Minibinder substitutions against an HK97 family phage prohead protease

The target was an HK97 family phage prohead protease from Sphingomonas sp., possibly a single domain of the full protein.

Target sequence: MSDIIERNLIADSIEVRESAEGRRVCGVAAPFDSEFDAGDYVERFAPGAFAKSIQERGDRIPLLEAHRRDAMPLGKATRLEETSHGLYAEFLMSNTGRGNEALQLARDGVMHSFSVGFVPVRDTRRETADGRPLVQRDEVKLHHVGLISEVPAYADARVL

The site spanned the target's N-terminus, a stretch from E56 to K76 containing both charged and nonpolar residues, and nearby strands bearing V119, K141 and H143. The starting design, a 63-residue minibinder, faced it with its first two helices and the loop between them.

Starting sequence: MSEFLKFMNYDLDKLDEFDLFVIMYILKHSGDMKAFEEDLEDIKKHFGENSKQYQELKGVFSQ

The two are predicted to dock like this:
């Protein structure tokens, strides 16, 4: 099994929604056709990159707290959809201590963006306009979506 | 059955090997070994001790 890649690609992309159907955190989790500097290469997601994951496991993608060791997810996906802007996601928030805390932090703007955790399946190698390696993700296996806080939990997030 | 599996309400019959690896990977790295052991046992009971699903997880995570 390849290592899981985690990317936080869109800042301040989250909206809290509350309705008779539950409390949800919603937003775009990854953009399409936007270049991200991954260090040794530039990365972008092509439209379609998440399509098979949505079809195969879109009803069971967990929302996890980035940089925390708890096993319990903060929420679970109720809608995953590719749009012209990227991967759109909605998560029903769990009615647990951690889920309620995360929901409150999202309302306060402290938890403000999604990350995506994935395993690459099919890539196209290209070059950027200025000659840097470009990896285009044509298909990935979506592992989870992460909820990113403004106040990072530095002590444990990278030790895991 | 751990609270993680209960919350996610997984249909175990729909899960492939990647899904099971994802579940067990999350539990292992969470440090909640009670939940890890409970869910591995539930997988064993559901798929069977001699199943590919259980034996592959056991092989990867028994260390």
């Amino acid at each position: 099994m390849s290592d899981i890649i985690e990317r936080n690609l869109i800042a301040d992309s989250i909206e809290v929604r509350e309705s008779a159907e539950g409390r949800r955190v919603c937003g775009v989790a990854a953009p399409f056709d936007s270049e991200f500097d991954a260090g040794d290469y530039v990365e972008r997601f092509a439209p379609g990159a998440f399509a098979k994951s949505i079809q195969e496991r879109g009803d069971r993608i967990p929302l996890l707290e980035a940089h925390r060791r708890d096993a319990m997810p903060l929420g679970k996906a109720t809608r995953l959809e590719e749009t012209s802007h990227g991967l759109y996601a909605e998560f029903l928030m769990s009615n647990t201590g951690r889920g309620n805390e995360a929901l409150q932090l999202a309302r306060d703007g402290v938890m403000h963006s999604f990350s995506v955790g994935f395993v690459p399946v099919r890539d196209t190698r290209r070059e950027t306009a200025d000659g840097r390696p470009l990896v285009q993700r044509d298909e990935v296996k979506l592992h989870h979506v992460g909820l990113i806080s403004e106040v990072p939990a530095y002590a444990d997030a990278r030790v895991l | 059955m751990s609270e993680f599996l209960k919350f996610m309400n997984y249909d175990l019959d729909k899960l492939d090997e990647f899904d099971l690896f994802v579940i067990m990977y999350i539990l292992k790295h969470s440090g909640d070994m009670k939940a890890f052991e409970e869910d591995l046992e539930d997988i064993k009971k559901h798929f069977g001790e001699n199943s590919k699903q259980y034996q592959e997880l056991k092989g990867v995570f028994s260390q």

Each step made one substitution in the parent sequence, the best design up to that point, and was judged against it. All structures and binding effects were model predictions, and experiments might show something different.

Step 1. F21E, in the binder's second helix, gave a better predicted binder. The phenylalanine had only packed against target M1. Glutamate kept that contact and added hydrogen bonds to target S2, including its backbone, so a hydrogen-bond acceptor probably suited this chain end better than a ring. Binder V22 also gained packing on target P62. F21E entered the parent sequence.

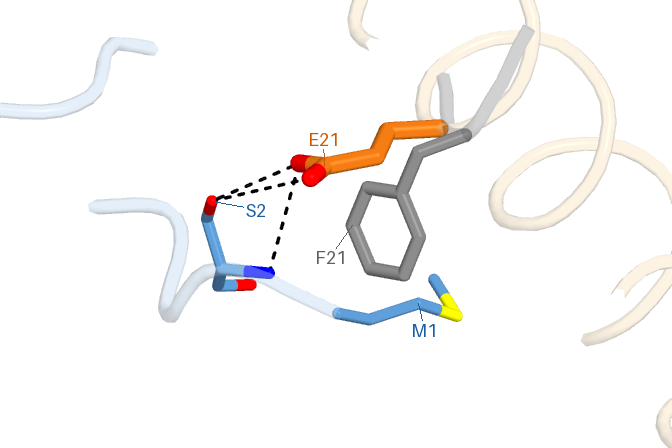
F21E beside target M1 and S2, with the old side chain in gray, the new one in orange and target residues in blue. In every panel, a dashed line is a polar contact in that particular model; a bond that most other predictions lack is treated as absent in the text.

Step 2. Y25H, one turn along the same helix, made a much poorer predicted binder and was dropped. The tyrosine had rested against target L64, H143 and H144, whereas the histidine variant could not be placed reliably on the target. The smaller, more polar ring may have covered that patch inadequately.

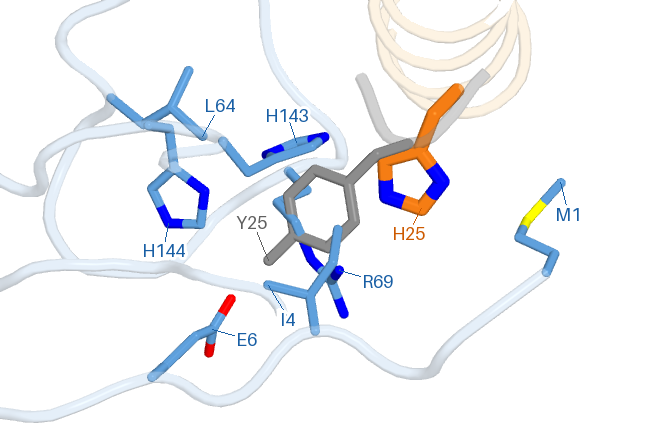
Y25H with target L64, R69, H143 and H144.

Step 3. With E21Y, the design was a poorer predicted binder, and E21 stayed. Glutamate had packed on target M1 and S2 and hydrogen-bonded to S2; with tyrosine, the binding arrangement became uncertain. Both aromatics at this position trailed glutamate, suggesting that a hydroxyl on a rigid ring could not replace the carboxylate.

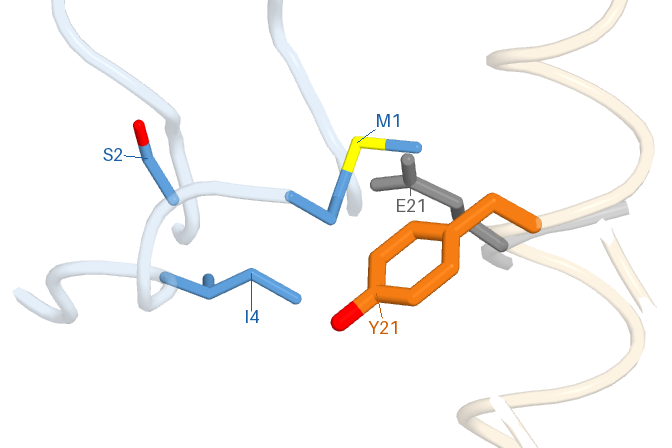
E21Y with target M1, S2 and I4.

Step 4. M24H, also in the second helix, yielded a poorer predicted binder and was set aside. Methionine and histidine both lay against target M1, although binder F36 lost its contact with target M72. These small differences did not clearly explain the result.

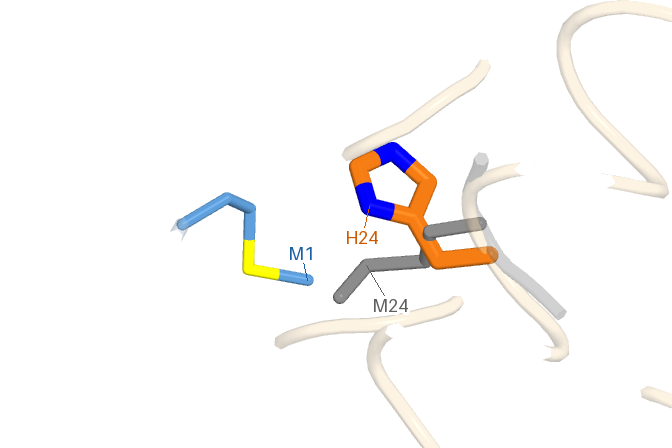
M24H beside target M1.

Step 5. H29T, near the end of the second helix, produced a much better predicted binder. Histidine had packed on target A71 and formed backbone-to-backbone hydrogen bonds with target D70 and A71, while threonine only grazed target R69 and D70. The new contacts came from neighbours: binder S30 made a backbone hydrogen bond with target R69, and binder D32 packed on target M72. Removing histidine may have let this end of the helix settle more favorably against the target loop. H29T was carried forward.

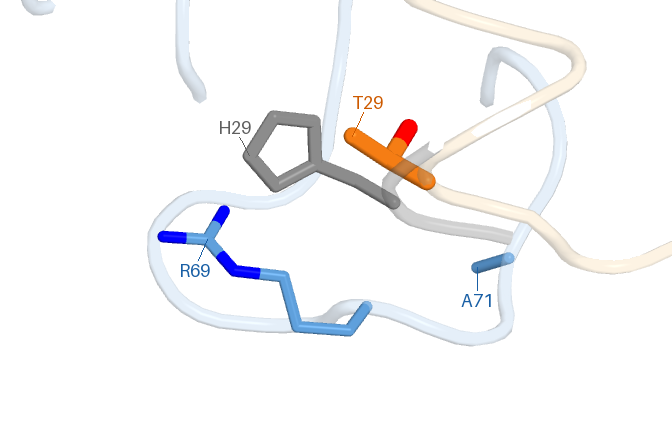
H29T with target R69 and A71.

Step 6. A poorer predicted binder came from I26V in the second helix, so isoleucine was retained. It had packed against target P62, L64 and P73. Valine, one carbon shorter, met target L64 and A71 but neither proline, and binder S30 lost its bond to target R69. This nonpolar patch seemed to need the longer side chain.

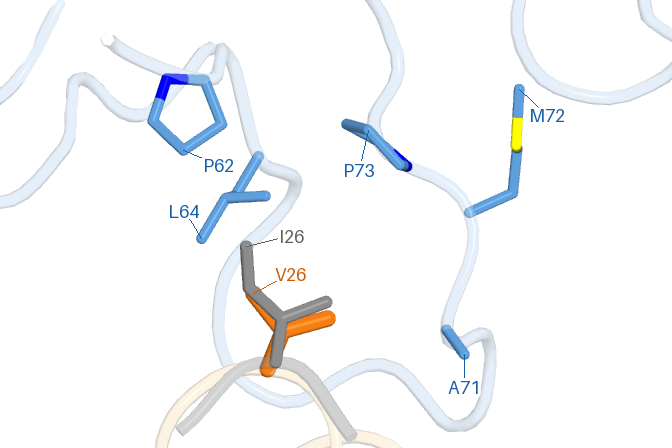
I26V among target P62, L64, A71, M72 and P73.

Step 7. D19W, early in the second helix, was a far poorer predicted binder and was discarded. Aspartate had formed salt bridges with target R57 and R60, and the tryptophan variant had no dependable docked position. Losing the negative charge between two arginines was a likely cause, though the added bulk could also have contributed.

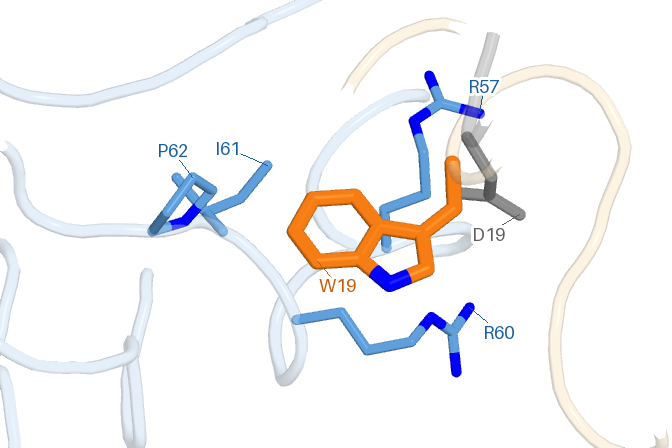
D19W with target R57, R60, I61 and P62.

Step 8. Y25L left the design a much poorer predicted binder, and the parent sequence stood. The binder shifted on the target: leucine lay against target R69, D70, A71 and P73, away from the tyrosine's partners L64, H143 and H144. Binder V22 and I26 also lost contact with target H143 and P62, respectively. Together with Y25H, this suggested that the large tyrosine ring helped hold the helix in place.

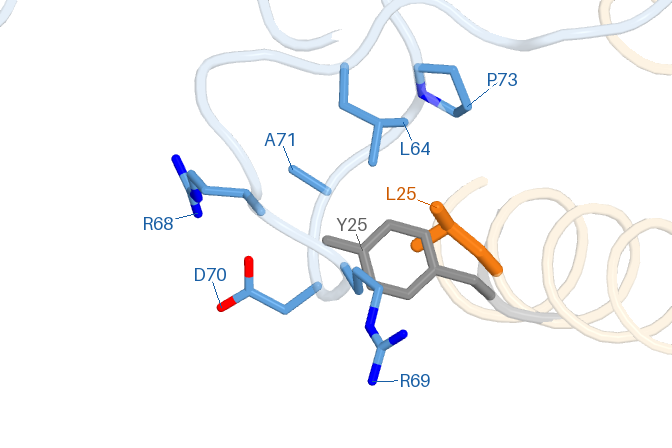
Y25L with target L64, R69, D70, A71 and P73, the old binder overlaid on the new pose.

Step 9. In the first helix, F7V gave a far poorer predicted binder and was not kept. Phenylalanine had covered target G75, K76 and S94, with a backbone hydrogen bond to K76. Valine touched target P73 and S94, and the bond to K76 passed to binder M8. A short, branched side chain probably could not span the surface left open by the target's glycine.

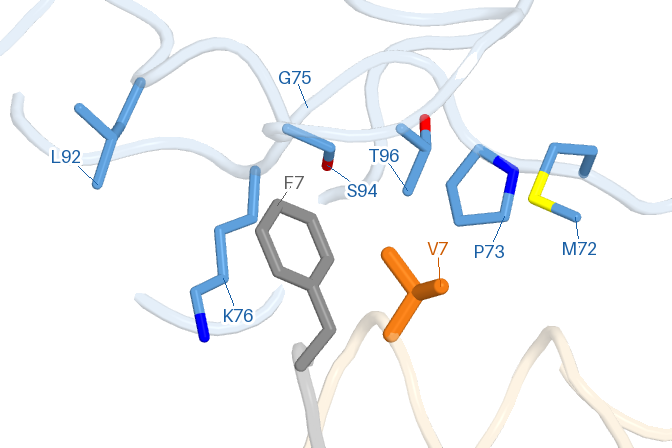
F7V with target P73, G75, K76 and S94.

Step 10. The F18L variant, altered near the start of the second helix, was a much poorer predicted binder and was rejected. The ring had reached target R57, V119, K141, L142 and H143, of which leucine kept only R57 and K141. Being hydrophobic was apparently not enough without the size and shape to reach the rest.

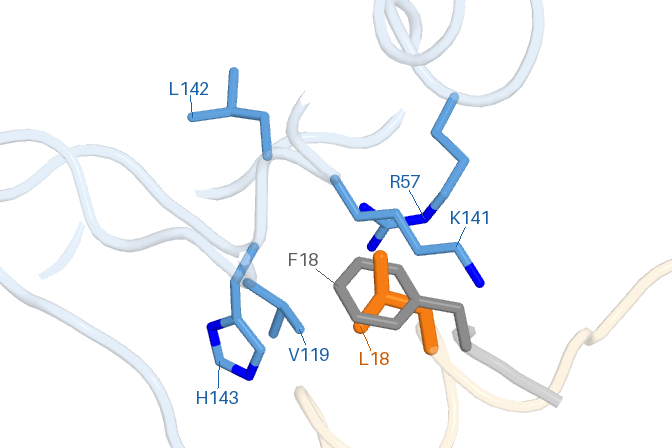
F18L with target R57, V119, K141, L142 and H143.

Step 11. A35L, in the third helix, resulted in a far poorer predicted binder, so alanine remained. Alanine had just brushed target M72, and leucine was similarly marginal against target A71. Binder D32 lost its packing on target M72. The larger side chain may have disturbed the binder's own packing, but the contacts left so large an effect unexplained.

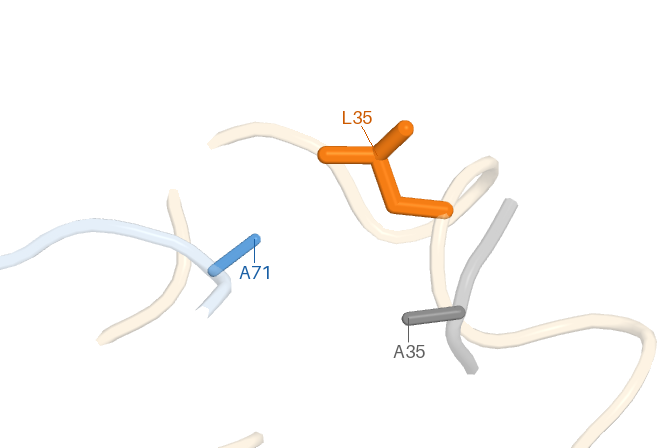
A35L near target A71, the old binder overlaid on the new pose.

Step 12. F4W, in the first helix, made the design a better predicted binder. Both rings packed on target M72 and P73. Elsewhere, binder N9 gained hydrogen bonds to target K76 and the backbone of target D59, while binder S30 lost its bond to target R69. The broader indole may have covered the nonpolar pair more fully and shifted the binder's following loop into bonding range. F4W joined the parent sequence.

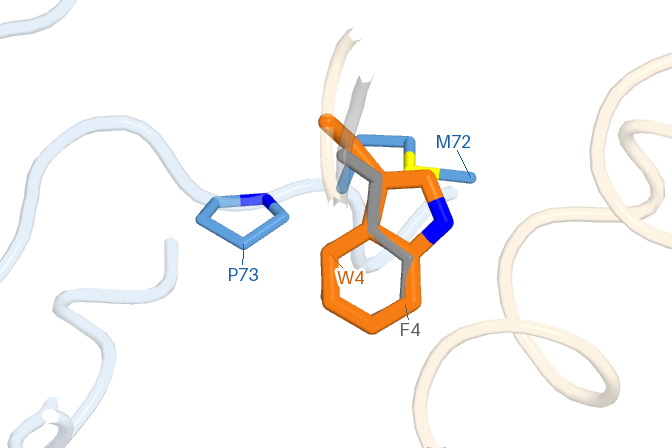
F4W against target M72 and P73.

Step 13. N9W, in the loop between the first two helices, proved a much poorer predicted binder and went no further. Asparagine had packed on target D59 and hydrogen-bonded to its backbone and to target K76. Tryptophan made neither bond and leaned on target R60, which binder Y10 no longer touched. A compact amide, able to donate and accept hydrogen bonds, seemed to fit this polar spot better.

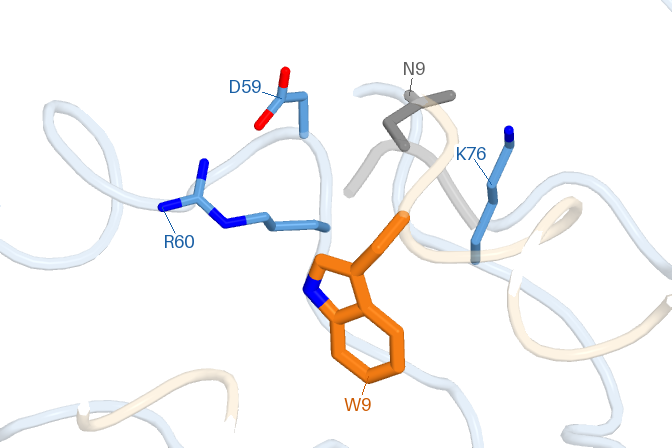
N9W with target D59, R60 and K76.

Step 14. After T29R, the design was about as good a predicted binder as before, and threonine was left in place. Threonine had only skimmed target R69, D70 and A71. Arginine packed on target L64 and R69 and hydrogen-bonded to the backbones of target E65 and R68. Its positive charge sat near target R69, however, and binder I26 lost contact with target M72, so gains and costs may have cancelled.

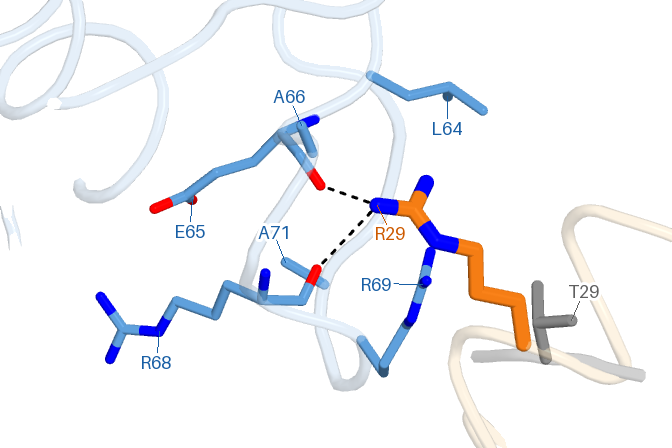
T29R with target L64, E65, R68, R69 and A71.

Step 15. N9G gave a poorer predicted binder and was not adopted. The asparagine's hydrogen bonds to target D59 and K76 disappeared, glycine made no lasting contact, and binder M8 came off target P73. The setback was smaller than with tryptophan, consistent with both variants losing the bonds and the large ring adding a further cost.

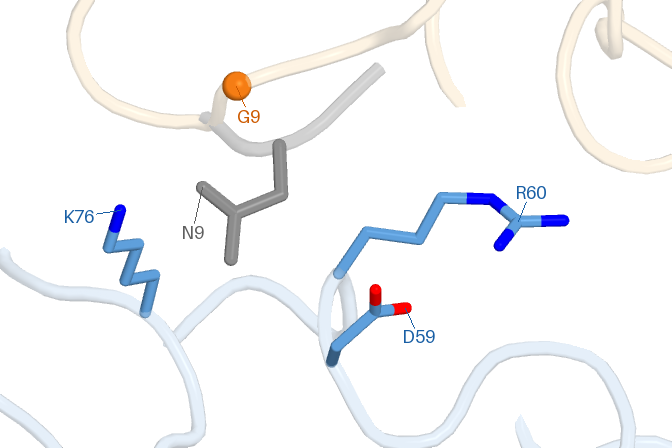
N9G with target D59, R60 and K76.

Step 16. At the end of the second helix, S30Y made a far poorer predicted binder, and serine stayed. Serine had sat against target M72, whereas tyrosine lay on target R68, R69 and A71. Across the interface, binder N9 lost its hydrogen bonds and binder M8 left target P73. Accommodating the ring may have pulled the binder's first loop out of position.

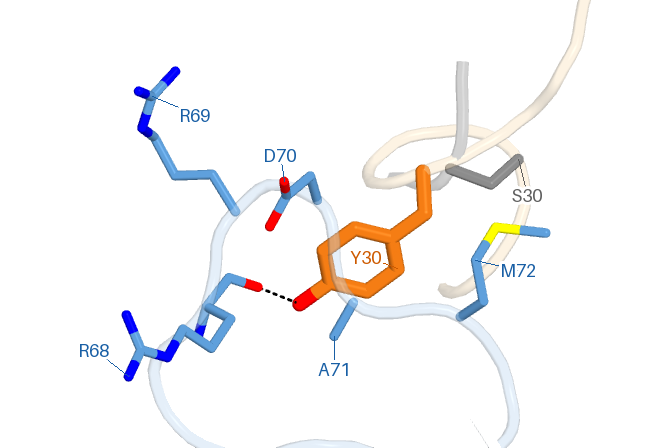
S30Y with target R68, R69, A71 and M72.

Step 17. F18N was a much poorer predicted binder, leaving the parent sequence unchanged. Asparagine still touched target R57 and formed a hydrogen bond to target K141, but gave up the ring's packing on target V119, L142 and H143. Leucine had lost the same partners, which pointed to their coverage as the main contribution of F18.

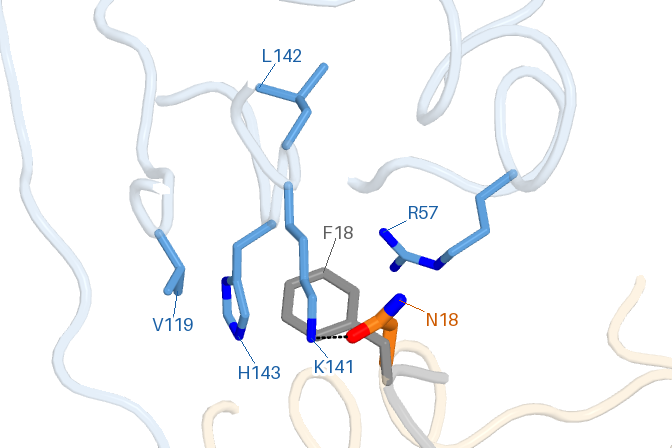
F18N with target R57, V119, K141, L142 and H143.

The best design carried F4W, F21E and H29T. It was a much better predicted binder than the starting design, and its interface was modelled with confidence.

Final sequence: MSEWLKFMNYDLDKLDEFDLEVIMYILKTSGDMKAFEEDLEDIKKHFGENSKQYQELKGVFSQ

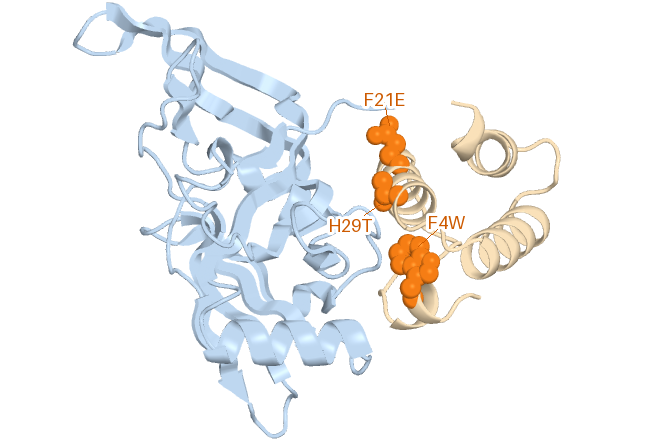
The final complex, with the target in pale blue, the binder in pale orange and the side chains that differ from the start as orange spheres.

The predictions favored large aromatic side chains at the binder's main packing positions: W4 on target M72 and P73, F7 over target G75, K76 and S94, F18 reaching target V119, L142 and H143, and Y25 on target L64 and H143. Binder I26 supplied aliphatic packing on target P62, L64, M72 and P73. Every smaller side chain tried at these positions lowered predicted binding.

Around that core, the predictions favored specific polar partners: binder D19 for target R57 and R60, binder E21 for target S2, and binder N9 for target D59 and K76. Binder position 29 did well with threonine or arginine in place of histidine, while position 24 did better with methionine than histidine. The changes to avoid were shrinking the core side chains, putting aromatic rings at binder positions 9, 19 or 21, and adding bulk at S30 or A35, even where the replacement offered new contacts of its own.